# Tuning a minibinder against a LytTR family regulator

The target is a LytTR family transcriptional regulator from the Terrabacteria group.

Target sequence: MRTAIFMLETSDGKVYKSLITLERLESTLGDSFLKVHRSRLVSVMAIHDITDKVNLNNGERLGYVARRKKELTAALAEKRARLIGTLDSETPPMPDDELHAQYRCFDALPIAFTDIEMVLDEDKNAVDWIFRYANPALAWLEKVPLHELLGRSFRSVFPNMDSKWLKSYERAALYGETLELIDHSPEIDTYLKIICFPTQPGHCGCLLFDIAEMKFAEDSGDAHNAKLRYFARMLAKLL

Starting binder: MSEELKVRIKELDSDEILLIIIKDGVTIIYRYKGKDLDSDDYEKSKPIARFYNKKLGKELREQLLKLAKEN

Co-folded model of the target and the binder:
Amino acid sequence: MRTAIFMLETSDGKVYKSLITLERLESTLGDSFLKVHRSRLVSVMAIHDITDKVNLNNGERLGYVARRKKELTAALAEKRARLIGTLDSETPPMPDDELHAQYRCFDALPIAFTDIEMVLDEDKNAVDWIFRYANPALAWLEKVPLHELLGRSFRSVFPNMDSKWLKSYERAALYGETLELIDHSPEIDTYLKIICFPTQPGHCGCLLFDIAEMKFAEDSGDAHNAKLRYFARMLAKLL
Amino acid sequence: MSEELKVRIKELDSDEILLIIIKDGVTIIYRYKGKDLDSDDYEKSKPIARFYNKKLGKELREQLLKLAKEN
Repeated sequence: MRTAIFMLETSDGKVYKSLITLERLESTLGDSFLKVHRSRLVSVMAIHDITDKVNLNNGERLGYVARRKKELTAALAEKRARLIGTLDSETPPMPDDELHAQYRCFDALPIAFTDIEMVLDEDKNAVDWIFRYANPALAWLEKVPLHELLGRSFRSVFPNMDSKWLKSYERAALYGETLELIDHSPEIDTYLKIICFPTQPGHCGCLLFDIAEMKFAEDSGDAHNAKLRYFARMLAKLL
Repeated sequence: MSEELKVRIKELDSDEILLIIIKDGVTIIYRYKGKDLDSDDYEKSKPIARFYNKKLGKELREQLLKLAKEN
């Protein structure tokens, strides 16, 4: 029977220390962790995907027994589905009129912003999103009238979906991450920085910055990213 | 003002430590090498997860405290 040392410290100085079986530990950590290689526990939220390796969001790649690929992929999907269900069951979705009232101060914001709702398939994988709120700056950036975005899914408005955007929005909306993307948008032929962050269960907020001029200015790239991340974190606290 | 929780987990025959830090709605998870639970080498490592979901962090905190108190 495999055993681990468990030590928990609280800020008031209490220390709990015990020997715990890996079985007890795994059952306690349940839906939040996946057992990968030789009892190695990995946070479900840290996993990007499973290919020939378990690929983590930080770029780390973990080995596993190849025969377990189907098992691990299914277990990951099941644990993600239960985590999503936990988030959904406690908070009813905000009605559209309340959501628009919450974002009224963004109507005049010159930064493109949208709150999107993820659309899930039967296996609880994100496959689309719906624009629940969008400001005029977003409509201008996307070159689509605002009334043609609101309440519509991405796939109903645009011909192509990049899986990279979809996967990142999934992480923000379903797993609570704040993250950023920098890539070329073929739809509007420019470089975008997108900062996405959780807003309500199944939703994320997305700030979109046209950074074509800044990307070619060079020496402020790192400073620019830090400022954008700070701004996004401040906006998330307001909500 | 918010309570910080640090949990270190090390399998007896392993040189790896799993560290979970929960504070102010932020959860940070490290995996790093160390023979003893007293090792602070995690600060040189990149965390394997960081998330800002207060609800998930609160649930994980409660599960870890329950585990600690039941033993």

All structures and binding changes here are computer predictions, not measurements.

## The binder's strands and second helix

The starting binder is the first reference. Its E4 hydrogen-bonds to target S11, strand residue L5 packs on target L8 and T10, and helix residues K55 and L64 respectively graze target T86 and rest on target F6 and L29. How does E4D + L5Q + K55R + L64E fare?

It underperforms badly in silico, with no reliable binding pose. Two hydrophobic contacts turn polar, and burying a charge at 64 is probably costly, though no substitution is tested alone.

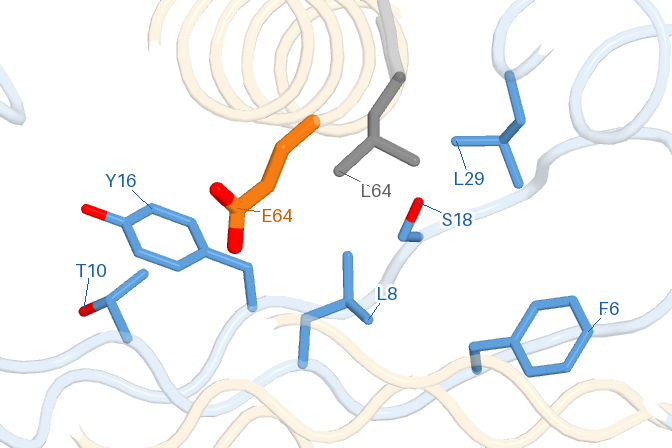
L64E near target F6, L8 and L29, with the old side chain gray, the new one orange and target residues blue. These views use one predicted model apiece and draw its polar contacts as dashes; the text goes by what most predictions agree on, which may be fewer bonds.

Binder K10 pairs its backbone with target I5, F51 packs on target M45, and E59 and Q63 brush target T86 and T28. What does K10P + F51E + E59A + Q63D do?

This variant also falls far short in silico, and cannot be placed confidently. Proline lacks the amide hydrogen used in strand pairing, and glutamate is a poor partner for methionine. Either could be responsible.

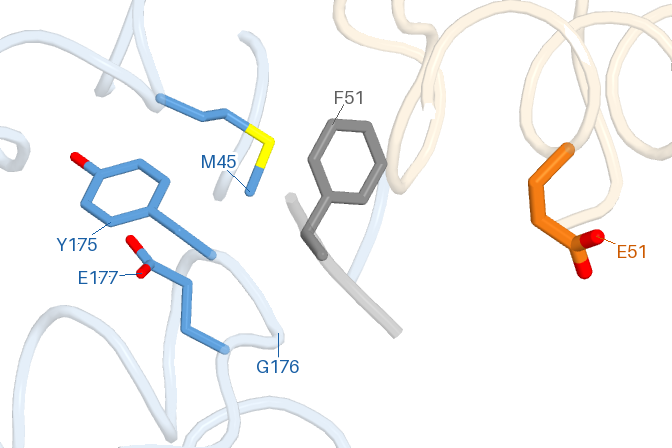
F51E laid onto the earlier design's pose, near target M45 and Y175.

Binder K46, in a loop, lies against target N58. What happens with K46E alone?

It outperforms the reference in silico and replaces it. E46 has no lasting target contact, while binder L18 gains one with target F33. These contacts do not clearly explain the improvement.

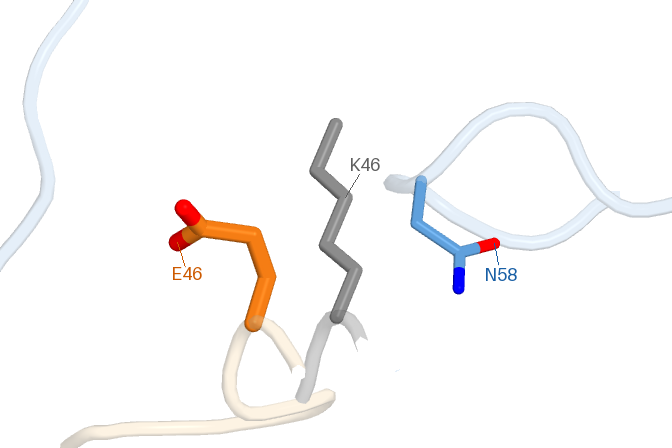
K46E beside target N58.

On the binder's third strand, I29 touches target F33, and in the helix L56 touches target L83. How does I29V + L56E compare?

The pair outperforms in silico and is carried forward. V29 keeps target F33 and adds S43, while E56 keeps target L83 and hydrogen-bonds to S32. Binder N53 also gains a hydrogen bond to target T86. Glutamate may suit 56 because its carbon stem can pack while its tip bonds, but the credit cannot be divided.

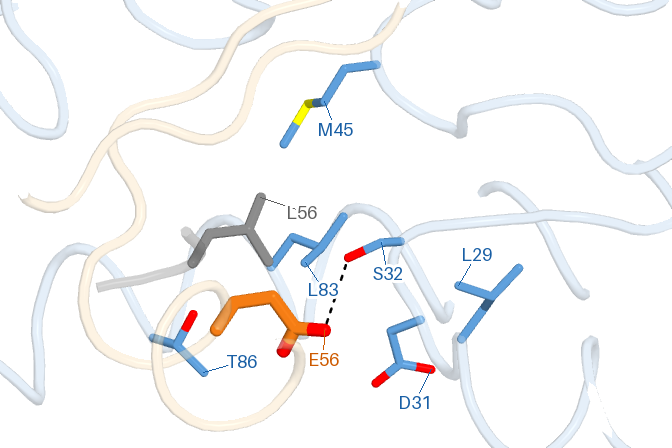
L56E near target S32 and L83.

In the fourth strand, binder A49 sits on target M45 and A46, and Y52 on target P198. E56 bonds to target S32, and R61 has no steady partner. What follows from A49E + Y52N + E56L + R61K?

In silico, it underperforms. E49 forms a salt bridge with target R171 but also approaches the like-charged E177. N52 only skims the target, L56 packs on target M45 and L83 without the S32 bond, and K61 stays free. Repulsion and lost contacts may outweigh the new bridge.

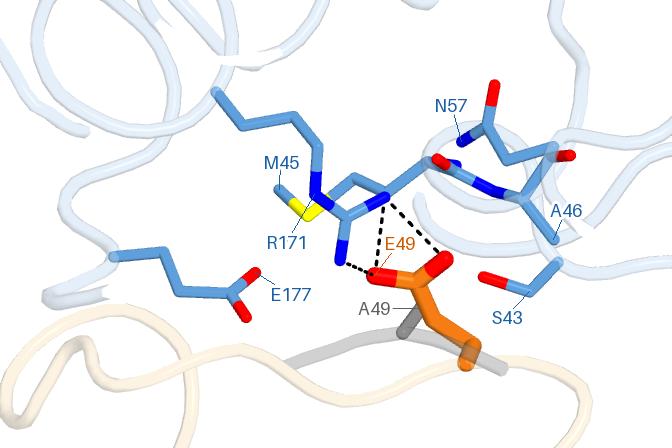
A49E among target M45, A46, R171 and E177.

## The binder's ends, strands and loops

Binder L5 covers target L8 and T10, and the terminal N71 touches target I20. What is the effect of L5Y + N71Y?

It performs about level with the reference, which stays. Y5 keeps the same partners and Y71 adds target S18, but binder V7 and L65 lose target L8. The larger rings seem to trade contacts without net benefit.

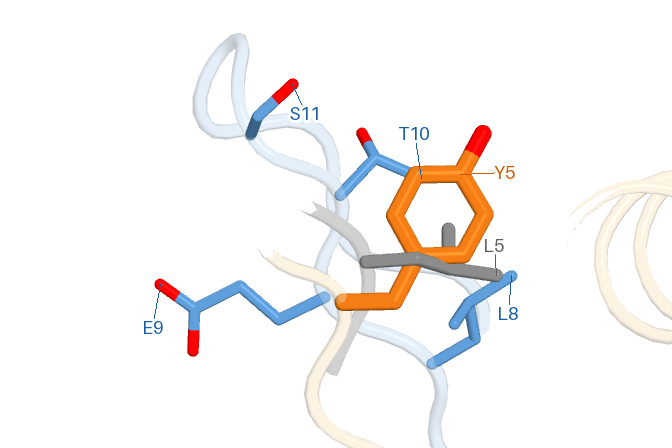
L5Y beside target L8 and T10.

Binder K10 and L12 pair backbones with target I5 and T3, and L12 also packs on both. I48 touches target A46, and F51 target M45. How does K10R + L12I + I48V + F51Y do?

This round outperforms in silico and supplies the new reference. Both backbone pairings survive, I12 adds target L19, Y51 adds target G176, and V48 only grazes target A46 and N58. Extra packing on an intact strand pairing is a plausible reason, though no single substitution is isolated.

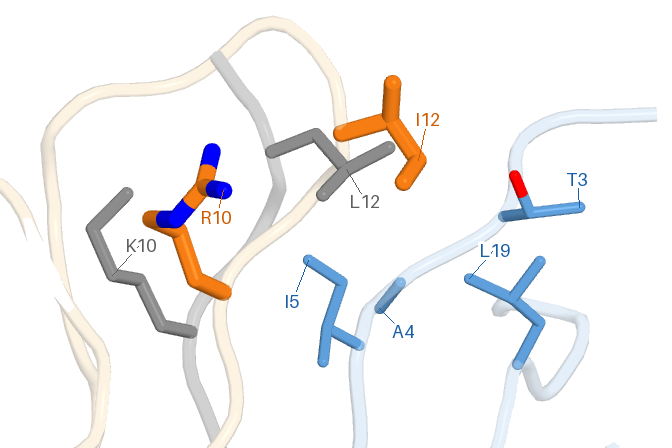
L12I and K10R along target T3, I5 and L19.

Binder D13, in a loop, has no steady contact, while Y52 pairs its backbone with target G176 and packs on P198. What comes of D13E + Y52K?

The two designs are roughly tied in silico, so neither substitution is kept. E13 forms a salt bridge with target R2, while K52 gives up the tyrosine's contacts and merely brushes target L87. Gain and loss may cancel.

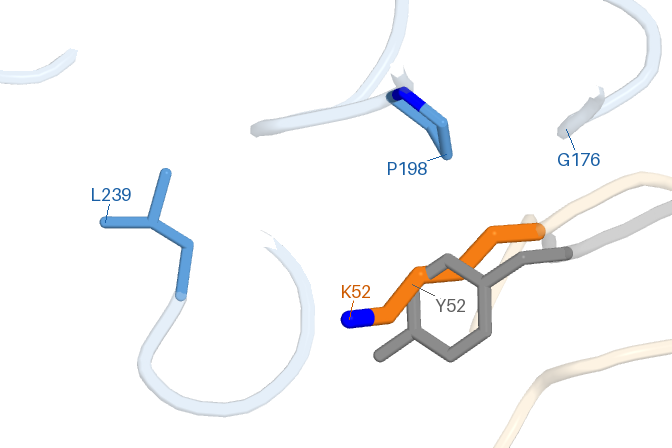
Y52K near target G176 and P198.

In the second strand, binder E16 makes a salt bridge with target R40, and loop residue D38 grazes target M7. How does E16D + D38L fare?

It underperforms by a wide margin in silico. D16 keeps the bridge and L38 packs on target M7, yet binder I9 loses target F6, V29 loses S43, and Y52 loses its bond to G176. The shorter acid or the new leucine may shift the binder, but the local contacts do not explain the drop.

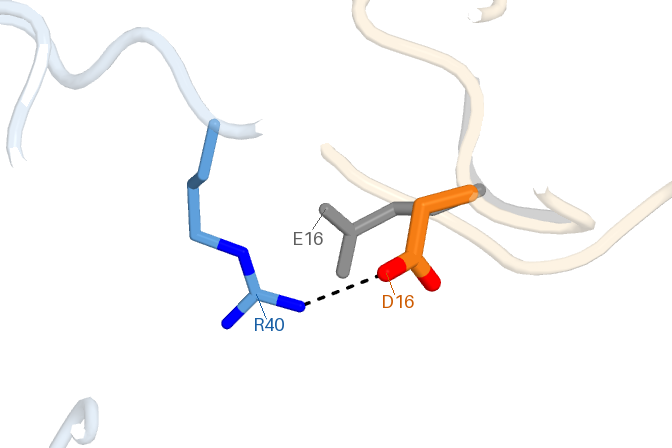
E16D facing target R40.

## The fourth strand, the helix and nearby loops

Binder V48 lightly touches target A46 and N58, and A49 packs on target M45. What does V48I + A49G bring?

The result is a steep underperformance in silico. I48 packs on target A46, but G49 has no steady contact. Since earlier references carried I48, glycine is the likelier cause: it removes a packing methyl group and tends to loosen a strand.

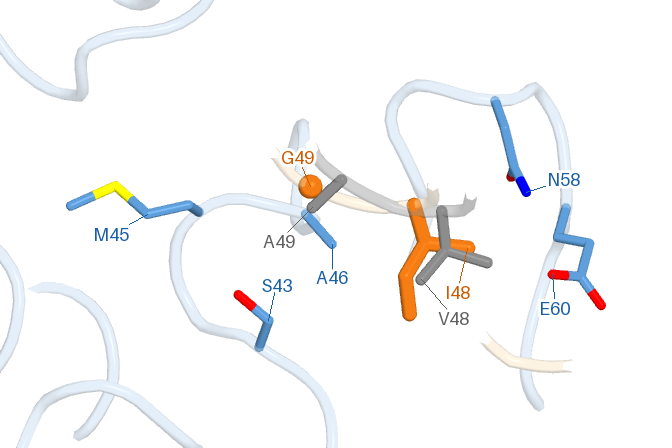
V48I and A49G near target M45, A46 and N58.

Binder E56 hydrogen-bonds to target S32 and packs on L83. What happens with E56D?

This lone substitution underperforms heavily in silico. D56 holds neither contact, and binder I12, V29 and Y52 each lose one too. The charge is unchanged, so reach is probably what matters: both leucine and glutamate touch target L83, but only glutamate also bonds to S32.

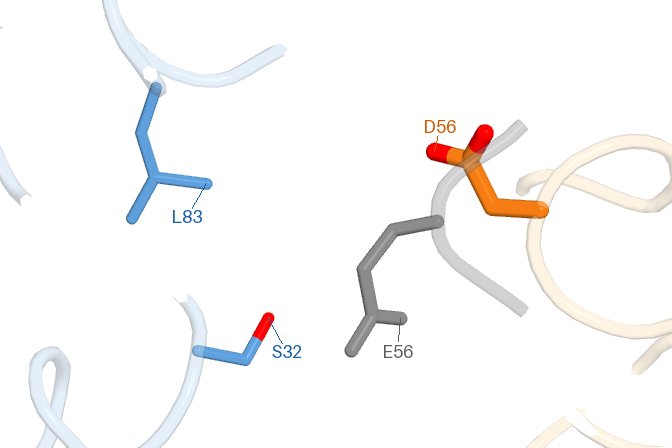
E56D near target S32 and L83.

Neither D13 nor E46 of the binder has a steady target partner. How does D13E + E46K compare?

It outperforms in silico and becomes the reference. E13 only grazes target R2 and K46 stays free, while binder R31, V48 and L64 gain packing on target L62, A46 and L29, respectively. The effect looks indirect. Reversing the earlier K46E is part of a gain here, so neither charge is consistently favored at 46.

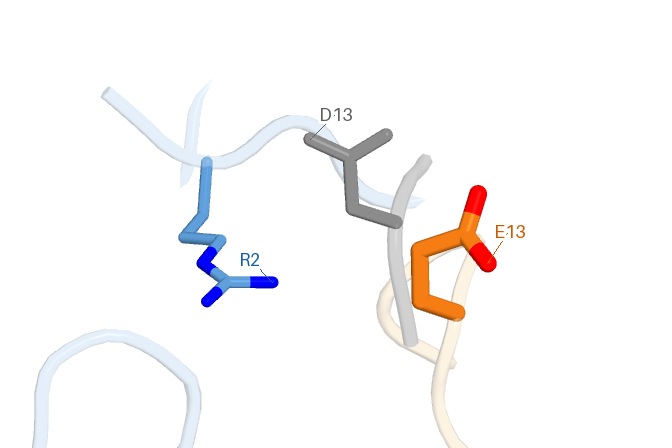
D13E beside target R2.

## Around the first strand and the helix

Binder E11 packs on target R2 and S39 and forms a salt bridge with R2. What does E11H do?

In silico it performs much like the reference and is not kept. H11 loses the bridge but keeps both packing contacts and adds target L22. The ring's packing may make up for the missing charge.

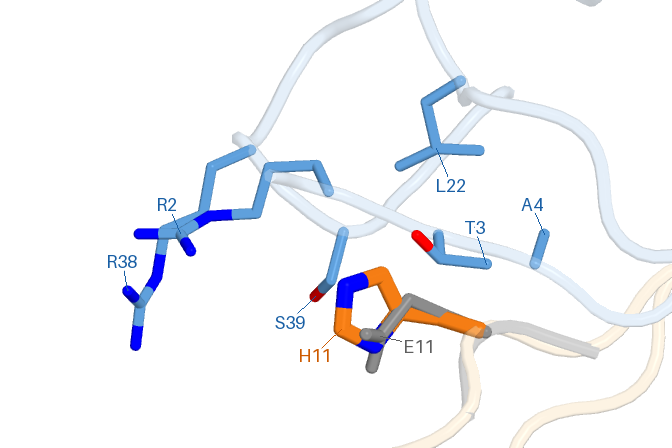
E11H among target R2, L22 and S39.

Binder E4 pairs with target S11, and R31 bridges to target E60, packs on L62 and sits near the like-charged R40. Y52 rests on target T91 and P201, while N53 bonds to target T86 and touches L87. How does E4D + R31K + Y52H + N53Y fare?

The combination underperforms in silico. D4 keeps its pairing, K31 keeps only the bridge, and H52 only target P201. Y53 packs on target M45, L83, I84 and L87 and bonds to the L174 backbone, but drops T86. Its added contacts apparently fail to offset the losses, though its own effect is unknown.

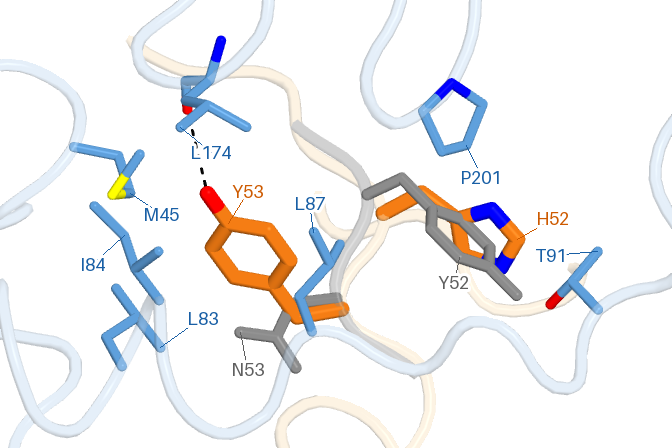
N53Y and Y52H near target M45, L83, L87 and P201.

Binder K6 pairs its backbone with target E9, E13 grazes target R2, V29 packs on target F33 and S43, and N53 bonds to target T86. What results from K6L + E13I + V29E + N53Y?

It underperforms severely in silico, leaving no trustworthy pose. Y53 was compatible with a pose in the previous round, so a likelier suspect is E29, which puts a charge where valine met the target's F33 ring.

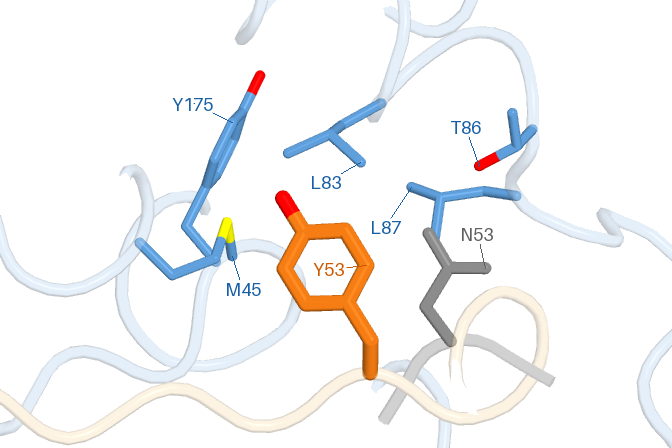
N53Y laid onto the earlier design's pose, near target M45, T86 and L87.

Binder R50 skims target G176 and P198, while helix residue L60 packs on target L29 and S32. What about R50E + L60R?

Here the variant underperforms greatly in silico. Neither new residue holds a target contact, and binder I9, V29 and V48 each lose one. Replacing a packed leucine with a long, charged side chain plausibly unsettles the helix, although the charge reversal at 50 may contribute.

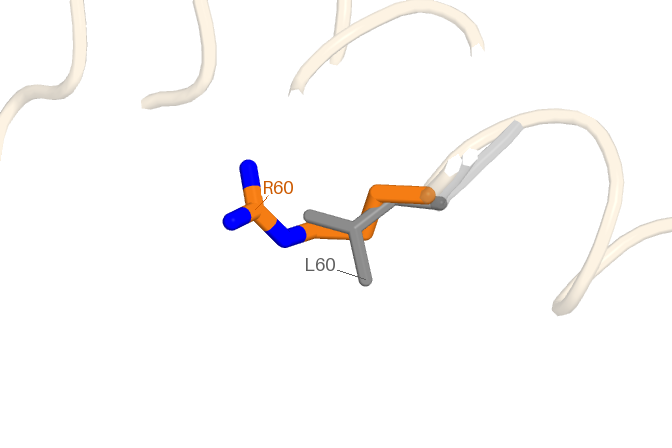
L60R, with the old binder laid onto the new pose and no target residue close enough to draw.

## What the target wants

The best design is the reference established by D13E + E46K. It far outperforms the start in silico, has a confidently predicted interface, and carries K10R + L12I + D13E + I29V + I48V + F51Y + L56E.

Final binder: MSEELKVRIREIESDEILLIIIKDGVTIVYRYKGKDLDSDDYEKSKPVARYYNKKEGKELREQLLKLAKEN

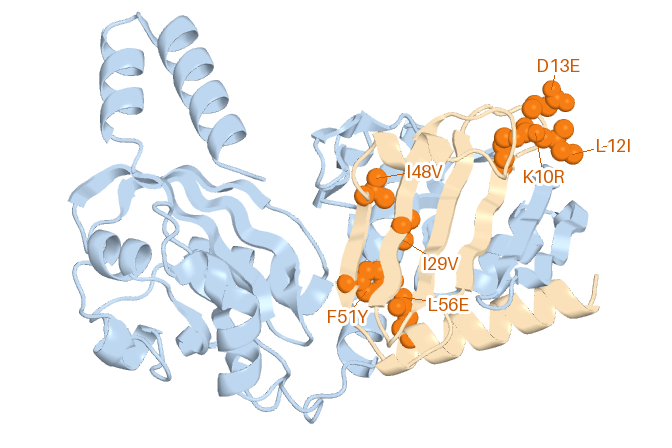
The final complex, with the target pale blue, the binder pale orange and side chains that differ from the start as orange spheres.

The predictions favor a binder that pairs backbones with the target's first strand, through binder positions 4, 6, 8, 10 and 12 against target S11, E9, M7, I5 and T3. Hydrophobic side chains at binder 5, 7, 9, 64, 65, 67 and 68 cover the patch around target F6 and L8. Those at 18, 20 and 29 meet target F33, and leucine at 60 meets target L29.

Around target M45, the favored designs have alanine at binder 49 and an aromatic ring at 51. The clearest single preference is glutamate over aspartate at 56, reaching target S32 and L83. Binder N53 bonds to target T86, and E16 and R31 bridge to target R40 and E60. Positions 5, 11, 46 and 71 appear more forgiving.

The predictions argue against shortening the acid at 56. Less certainly, since these came in combinations, they disfavor proline in the pairing strand, glycine at 49, and charges at the packing positions 29, 49, 51, 60 and 64.